Side-chain changes in an antibody Fv against YacC

The target was the uncharacterized protein YacC from Escherichia coli O6:H1: YALSESEAEDMADLTAVFVFLKNDCGYQNLPNGQIRRALVFFAQQNQWDLSNYDTFDMKALGEDSYRDLSGIGIPVAKKCKALARDSLSLLAYVK

The starting Fv had these heavy and light variable domains: VH: QVQLVQSGAEVKKPGASVKVSCKAFGYASTYSAIHWVRQAPGQGLEWVGWIILVFGKTNYAQKFQGRVTMTRDTSISTAYMELSRLRSDDTAVYYCARHSFSPRRFSIWGQGTMVTVSS VL: DIQMTQSPSSVSASVGDRVTIACRASESISNDLNWYQQRPGKAPQLLIYAASRLYSGVPSRFSGSGSGTDFTLTINSLQPEDFATYYCQQSYSTPWTFGGGTKLEIK

The two are predicted to dock like this:
């Protein structure tokens, strides 16, 4: 069955993490297509149905998540290290 | 889908410490925070603090600063709250609650852990 | 710290009644205001977030309004399962403080 509101928000958080890595952490050659494929793979690993994905304003959700992530009072270098360790394997898997 | 399950009830003497666990079952994103909220018998909800799982960054309410420590072990999807130098007015149910980075609200709560401090 | 003042502290009402609960913040919190329902012996459950957004699975008889400092939860046509305690909470800045609660009792 379709994504819940909470699941859509978790997808938006992951999107914001990839955008942060790209914009703030020096991973500038992260193609949007690869990010999308990583998000789809993540949903598949959790057995989430993406059939209603387009009913959510995922751009707005992702922008909100990015703003809140950016506002956490931790040095950017520390954010980048933790987020890369936690998320880059998803990107490598779907290259 | 995510379910938070907390450790069992505790009875402690004044001056002791207590450590409460909060284990996530199902999908357990590290791009979230675990908050601790307590409720004394017959009283309202009181925010104790939070830990952001991916970073380990904590923030504590002023009245608990110096007595509370929040940690996590992401390999077993578990967050912890330890409260030291217990007093009788620390008697409460302690809840863990989860929020994603945005929006800022508690969509998922643990069942609560009763901590009783008595001499 | 931002103080949240909730009124009334208790309400007696009948099934089918309309109930309004107020929440006031000591300073502007924009729309970062959440409402929770807590039944006796249970953990709180989210009803409303961002002042007016109904959380998934919550009945449409619940609604929220307000921004800045003054916020309202409205329950239209009370059902037996709505007799509980209701809390507002600001999530604008830490500590994420709660209102004192409103106990809704059967008349």
């Amino acid at each position: 069955y379709a994504l819940s509101e909470s699941e859509a928000e978790d997808m938006a958080d992951l999107t914001a993490v990839f955008v942060f890595l790209k914009n703030d952490c020096g991973y500038q050659n992260l193609p949007n297509g690869q990010i999308r494929r990583a998000l789809v793979f993540f949903a598949q690993q959790n057995q989430w149905d993406l059939s209603n994905y387009d009913t959510f304003d995922m751009k707005a959700l992702g922008e909100d998540s990015y703003r809140d992530l950016s506002g956490i009072g931790i040095p950017v270098a520390k954010k980048c290290k933790a987020l890369a360790r936690d998320s880059l394997s998803l990107l490598a898997y779907v290259k | 889908q995510v379910q938070l399950v907390q450790s069992g009830a505790e009875v402690k003497k004044p001056g002791a410490s207590v450590k409460v666990s909060c284990k996530a079952f199902g999908y357990a994103s590290t791009y979230s925070a675990i908050h601790w909220v307590r409720q004394a018998p017959g009283q309202g909800l009181e925010w104790v603090g939070w830990i952001i799982l991916v970073f380990g960054k904590t923030n504590y309410a002023q009245k608990f600063q110096g007595r509370v420590t929040m940690t996590r072990d992401t390999s077993i999807s578990t967050a912890y709250m330890e409260l030291s130098r217990l007093r009788s007015d620390d008697t409460a149910v302690y809840y863990c609650a989860r929020h994603s980075f945005s929006p800022r609200r508690f969509s998922i709560w643990g069942q609560g852990t009763m901590v009783t401090v008595s001499s | 710290d931002i103080q949240m003042t909730q009124s009334p502290s208790s309400v007696s009402a009948s099934v089918g009644d309309r109930v309004t609960i107020a929440c006031r913040a000591s300073e502007s919190i924009s729309n970062d205001l959440n409402w929770y329902q807590q039944r006796p012996g249970k953990a709180p459950q989210l009803l409303i977030y961002a002042a007016s957004r109904l959380y998934s699975g919550v009945p449409s008889r619940f609604s929220g309004s307000g921004s800045g400092t003054d916020f309202t939860l409205t329950i239209n046509s009370l059902q037996p399962e709505d007799f509980a305690t209701y809390y507002c909470q600001q999530s604008y800045s830490t500590p994420w403080t709660f209102g004192g609660g409103t106990k809704l009792e059967i008349k």

The site was mostly helical. It combined acidic residues (Glu5, Glu9, Asp10, Asp13, Asp64, Asp68, Asp86) with nonpolar ones (Leu14, Val17, Phe42, Leu69, Leu83), and loops contributed Trp48, Ile72 and Ile74. Antibody residues are marked heavy or light, and unmarked residues belong to YacC. Numbering is sequential along each chain. All structures and binding effects were predictions from computer-built interfaces, not measurements.

1. Light p.Tyr55Arg replaced a tyrosine that lay against Glu5. Predicted affinity probably fell, and the starting design remained the current lead. The arginine hardly reached Glu5, and light Tyr49 and light Ser56 lost their hydrogen bonds to it, which may explain why a complementary charge did not help.

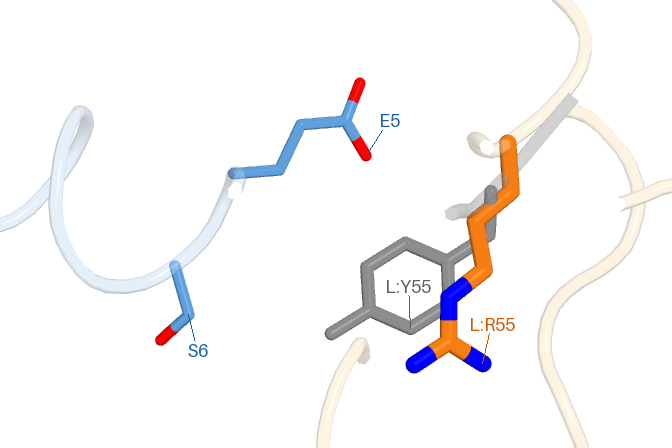
Light p.Tyr55Arg is shown near Glu5 and Ser6, with the old side chain gray, the new one orange and target residues blue. Dashes in these pictures mark polar contacts in a single prediction; some don't hold up in repeat predictions, and the text doesn't count them.

2. Heavy p.Tyr27Gln removed a ring that touched Asp10, Phe42, Asn46 and Trp48. By the model, this candidate was probably less likely to bind, and it was set aside. Glutamine retained only the Asn46 contact, suggesting that a narrow polar side chain could not cover this partly aromatic patch.

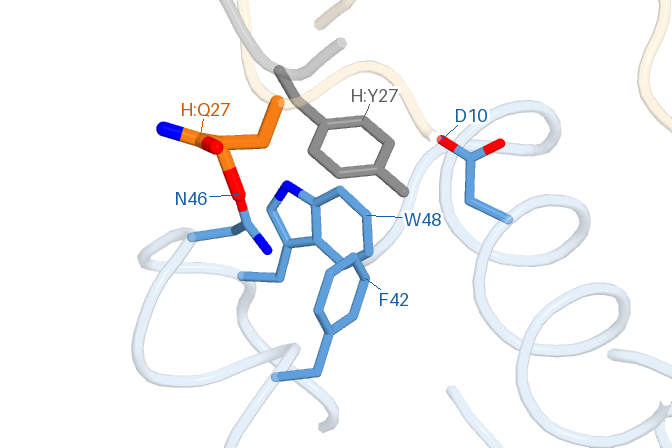
Heavy p.Tyr27Gln is shown with Asp10, Phe42, Asn46 and Trp48.

3. Heavy p.Tyr31Phe/p.Ser100Arg changed two loops. The tyrosine had contacted Leu14, Val17, Leu83 and Asp86, hydrogen bonding to the last, while the serine had grazed Glu9, Asp10 and Asp13. Predicted affinity held about level, and the pair was not kept. Phenylalanine preserved the packing without the hydrogen bond, and arginine gained a salt bridge to Asp10 and a hydrogen bond to Ser6. However, heavy Phe101 lost its backbone hydrogen bond to Asp13, so gains and losses may have cancelled.

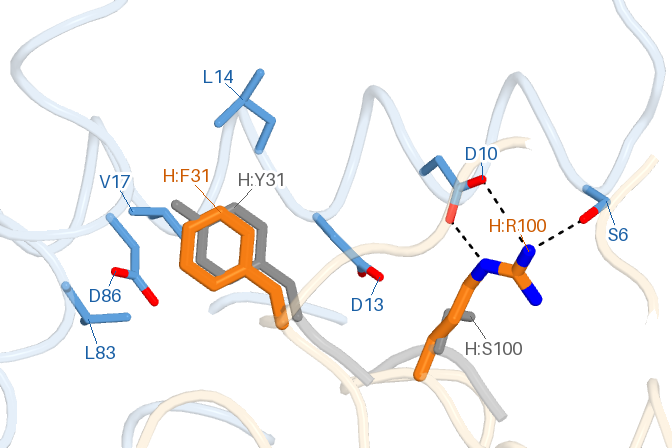
Heavy p.Tyr31Phe/p.Ser100Arg is shown with Ser6, Asp10, Asp13, Leu14, Val17, Leu83 and Asp86.

4. Heavy p.Ser100Gly removed the small side chain beside Glu9, Asp10 and Asp13. The change was predicted to boost binding, and this candidate became the current lead. Glycine only brushed Asp13, but heavy Phe101 now reached Val17, and heavy Ser102 hydrogen bonded to the Asp64 backbone. Glycine's backbone freedom plausibly let its neighbors settle better.

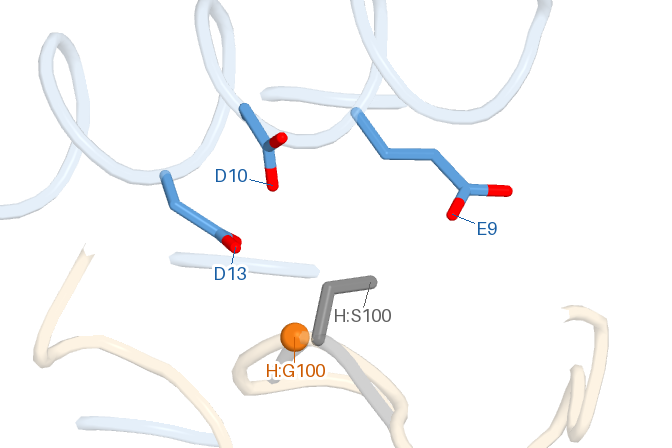
Heavy p.Ser100Gly is shown with Glu9, Asp10 and Asp13.

5. Heavy p.Ile108Tyr enlarged a residue that scarcely met Ser6. Predicted binding was essentially unchanged, so isoleucine stayed. The ring rested on Ser6, but light Tyr49 lost its hydrogen bond to Glu5, perhaps offsetting the added contact.

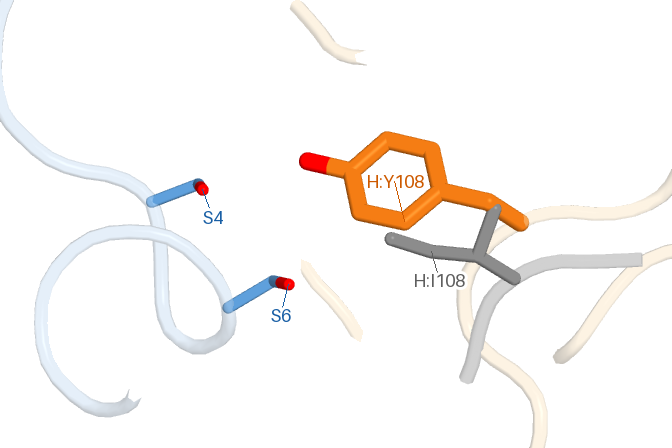
Heavy p.Ile108Tyr is shown with Ser4 and Ser6.

6. Heavy p.Lys57Asp reversed the charge of a residue lying against Gly73 and Ile74. Predicted affinity hardly moved, and the current lead stood. Aspartate kept the Ile74 contact and formed a salt bridge with Lys78, while heavy Phe55 lost touch with Ile72. The bridge may have repaid little more than the cost of shedding water from its charges.

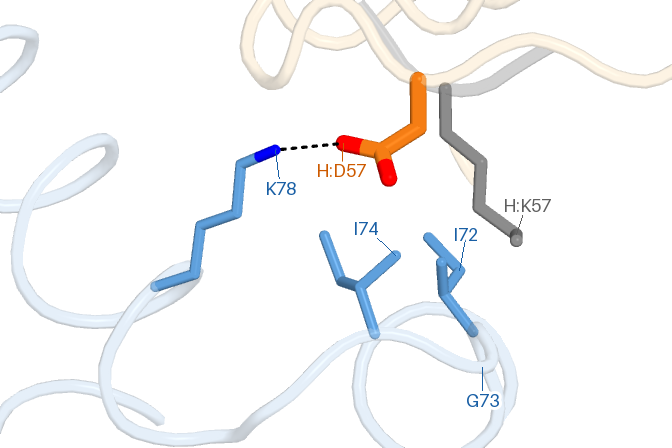
Heavy p.Lys57Asp is shown with Ile72, Gly73, Ile74 and Lys78.

7. Heavy p.Lys57Tyr/light p.Tyr55Arg replaced the lysine on Gly73 and Ile74 and the tyrosine on Glu5. The model found the candidate about as likely to bind, and neither change was retained. The new tyrosine touched Ile74, and this time the arginine formed salt bridges with Glu5 and Glu9. Hydrogen bonds lost elsewhere, to Glu7 and Asp64, may have balanced these gains.

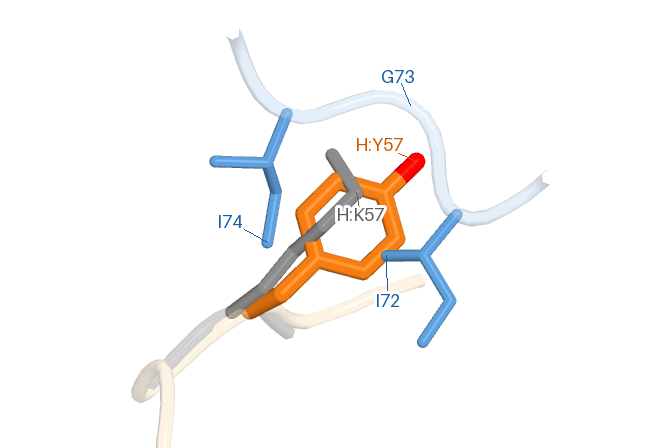
Heavy p.Lys57Tyr is shown with Ile72, Gly73 and Ile74.

8. Heavy p.Arg105Ala shortened a side chain that formed a salt bridge with Glu9. Predicted affinity fell, and the arginine stayed. Alanine made no lasting target contact, so the missing charge pair was a likely cause in this background.

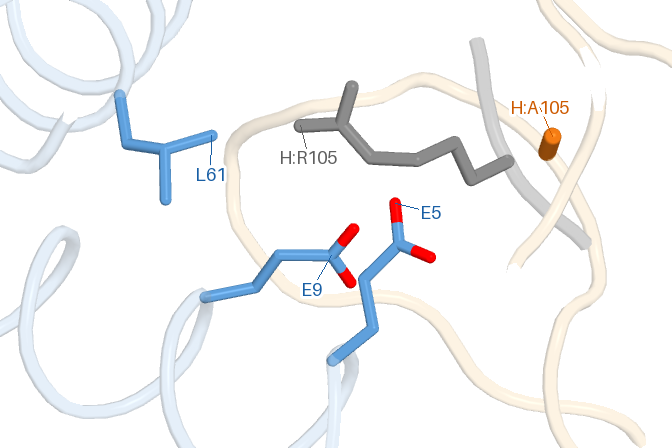
Heavy p.Arg105Ala is shown with Glu5, Glu9 and Leu61.

9. Heavy p.Tyr31Phe, now made alone, altered a ring that touched Val17, Leu83 and Asp86 and hydrogen bonded to Asp86. Predicted affinity rose, and the change joined heavy Gly100 in the current lead. Phenylalanine gave up that bond but added Leu14 and Ser87 to its contacts, and the heavy Val54 backbone bonded to Arg85. This largely nonpolar patch apparently preferred a ring without a hydroxyl. In candidate 3, arginine at heavy position 100 may have masked the benefit.

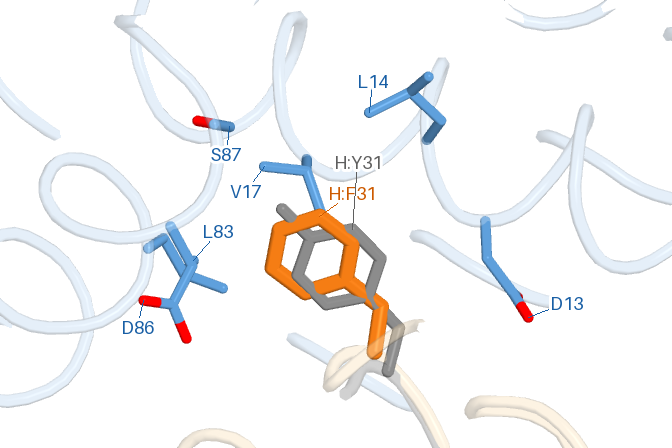
Heavy p.Tyr31Phe is shown with Asp13, Leu14, Val17, Leu83, Asp86 and Ser87.

10. Heavy p.Arg105Met put a long neutral side chain in place of the arginine paired with Glu9. Predicted binding stayed about the same, and the change was not kept. Methionine lost the bridge and merely grazed Glu5, while light Ser56 gained a hydrogen bond to Glu5. The bridge therefore seemed dispensable here, perhaps because methionine preserved bulk that alanine had not.

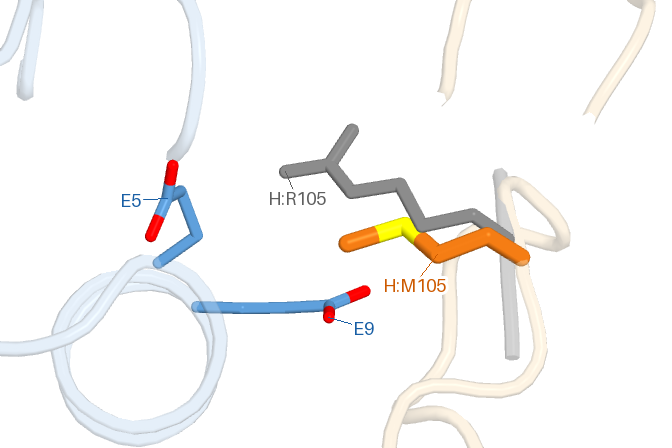
Heavy p.Arg105Met is shown with Glu5 and Glu9.

11. Heavy p.Lys57Asp/p.Arg105Ala replaced the lysine touching Ile74 and the arginine paired with Glu9. Predicted affinity was similar to that of the current lead, which stood. Aspartate again bridged to Lys78, and alanine had no stable contact. One bridge may have compensated for the other, although aspartate alone had brought no gain, and the background now included heavy Phe31. The contacts did not settle the question.

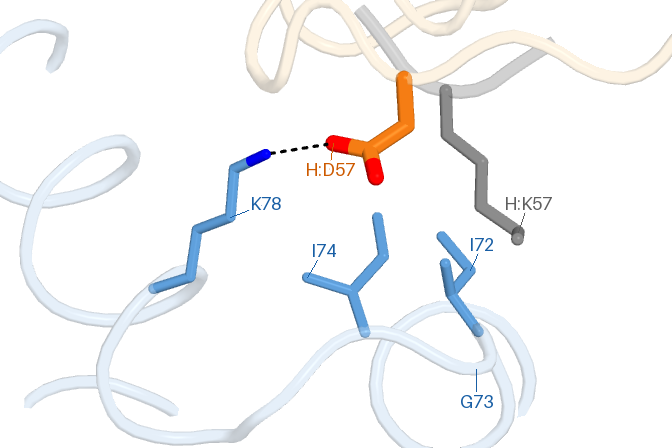
Heavy p.Lys57Asp is shown with Ile72, Gly73, Ile74 and Lys78.

12. Heavy p.Tyr27Leu/p.Ser102Tyr changed the ring on Asp10, Phe42 and Asn46 and the serine hydrogen bonded to Asp68. The pair was predicted to diminish binding and was dropped. Leucine met Phe42, Gln45 and Asn46 but left Asp10, and the new tyrosine lay against Asp64 and Asp68 without the hydrogen bond. Heavy Thr30 also lost its hold on Asp86. Losing the ring at heavy position 27 could have been costly, as candidate 2 suggested, but neither change was tested alone.

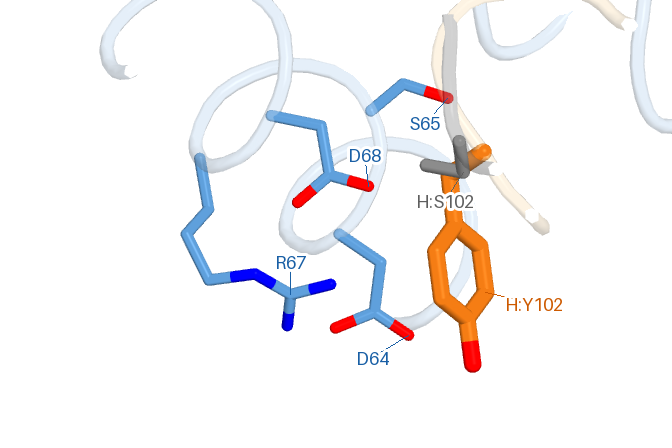
Heavy p.Ser102Tyr is shown with Asp64, Ser65, Arg67 and Asp68.

13. Heavy p.Phe106Leu/light p.Tyr55Arg replaced a phenylalanine with no persistent target contact and the tyrosine on Glu5. Predicted affinity rose slightly, and both changes entered the current lead. Leucine also stayed clear of the target, arginine only skimmed Glu5, and hydrogen bonds to Glu5 and Glu7 were lost elsewhere. These contacts did not explain the gain, which could be credited only to the pair.

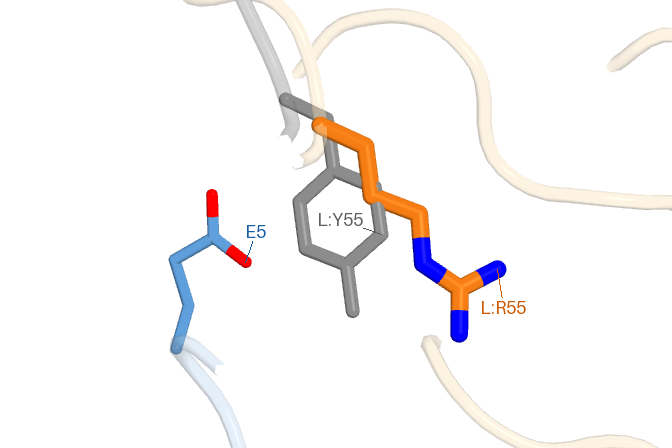
Light p.Tyr55Arg is shown with Glu5.

14. Light p.Ser56Arg lengthened a residue whose backbone hydrogen bonded to Glu5. By the model, binding was about equally likely, and serine stayed. Arginine kept that bond, touched Glu5 and Phe56, and hydrogen bonded to Thr55. Meanwhile heavy Tyr27 lost contact with Asp10 and Trp48, possibly cancelling the benefit.

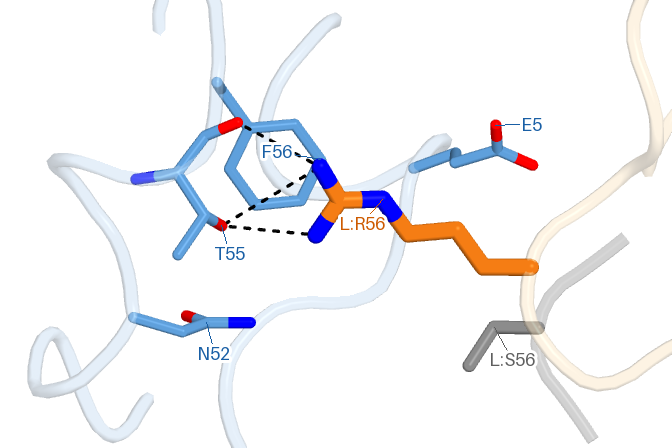
Light p.Ser56Arg is shown with Glu5, Asn52, Thr55 and Phe56.

15. Light p.Ser56Asn placed an amide on the same residue, whose backbone bonded to Glu5. Predicted affinity showed no clear shift, and the current lead was retained. Asparagine kept the bond and added packing against Glu5. A contact made through the backbone probably depended little on the side chain.

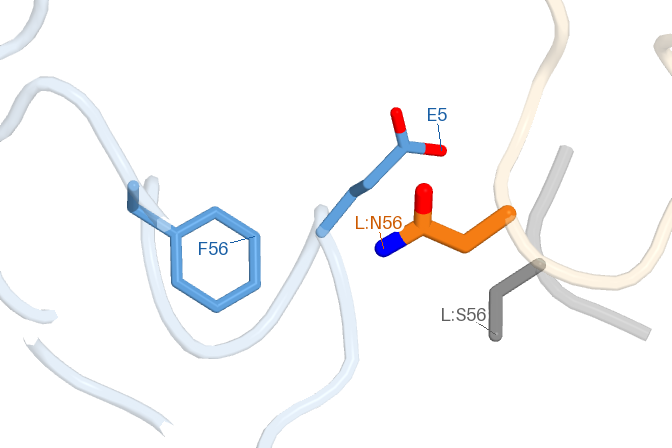
Light p.Ser56Asn is shown with Glu5 and Phe56.

The best design overall was candidate 13, carrying heavy p.Tyr31Phe/p.Ser100Gly/p.Phe106Leu and light p.Tyr55Arg. Its predicted affinity was far above that of the start, and its interface was modelled with confidence.

Its sequences were: VH: QVQLVQSGAEVKKPGASVKVSCKAFGYASTFSAIHWVRQAPGQGLEWVGWIILVFGKTNYAQKFQGRVTMTRDTSISTAYMELSRLRSDDTAVYYCARHGFSPRRLSIWGQGTMVTVSS VL: DIQMTQSPSSVSASVGDRVTIACRASESISNDLNWYQQRPGKAPQLLIYAASRLRSGVPSRFSGSGSGTDFTLTINSLQPEDFATYYCQQSYSTPWTFGGGTKLEIK

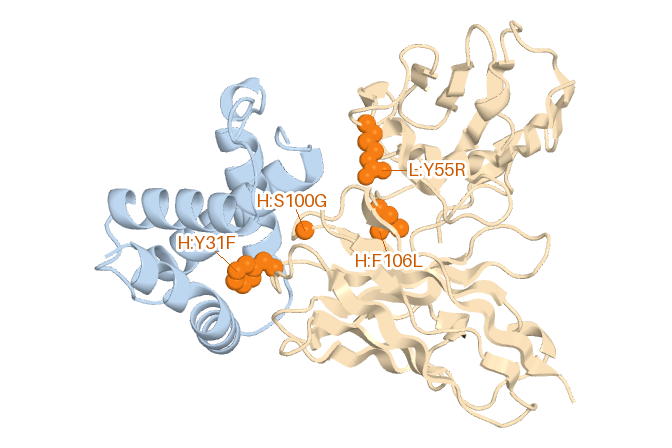
The whole final complex is shown with YacC pale blue, the Fv pale orange and side chains that differ from the start as orange spheres.

For this target, the predictions favored an interface carried mainly by the heavy chain, with aromatic rings on the nonpolar patches. Heavy position 27 did best with tyrosine against Phe42 and Trp48, and heavy position 31 with phenylalanine against Leu14, Val17 and Leu83. Glycine was preferred at heavy position 100, apparently for the fit of its neighbors. Heavy Phe55 and heavy Phe101 covered the surface around Leu69, while heavy Arg98 and heavy Arg104 paired with acidic residues, although none of these four was varied.

The predictions also supported keeping a long side chain, arginine or methionine, at heavy position 105, whereas heavy position 57 and light position 56 tolerated varied chemistry. Arginine at light position 55 was favored only alongside heavy Leu106, and only slightly. The changes to avoid were alanine alone at heavy position 105 and, probably, removal of the ring at heavy position 27. Despite the acidity of the site, extra salt bridges were not enough to raise predicted affinity.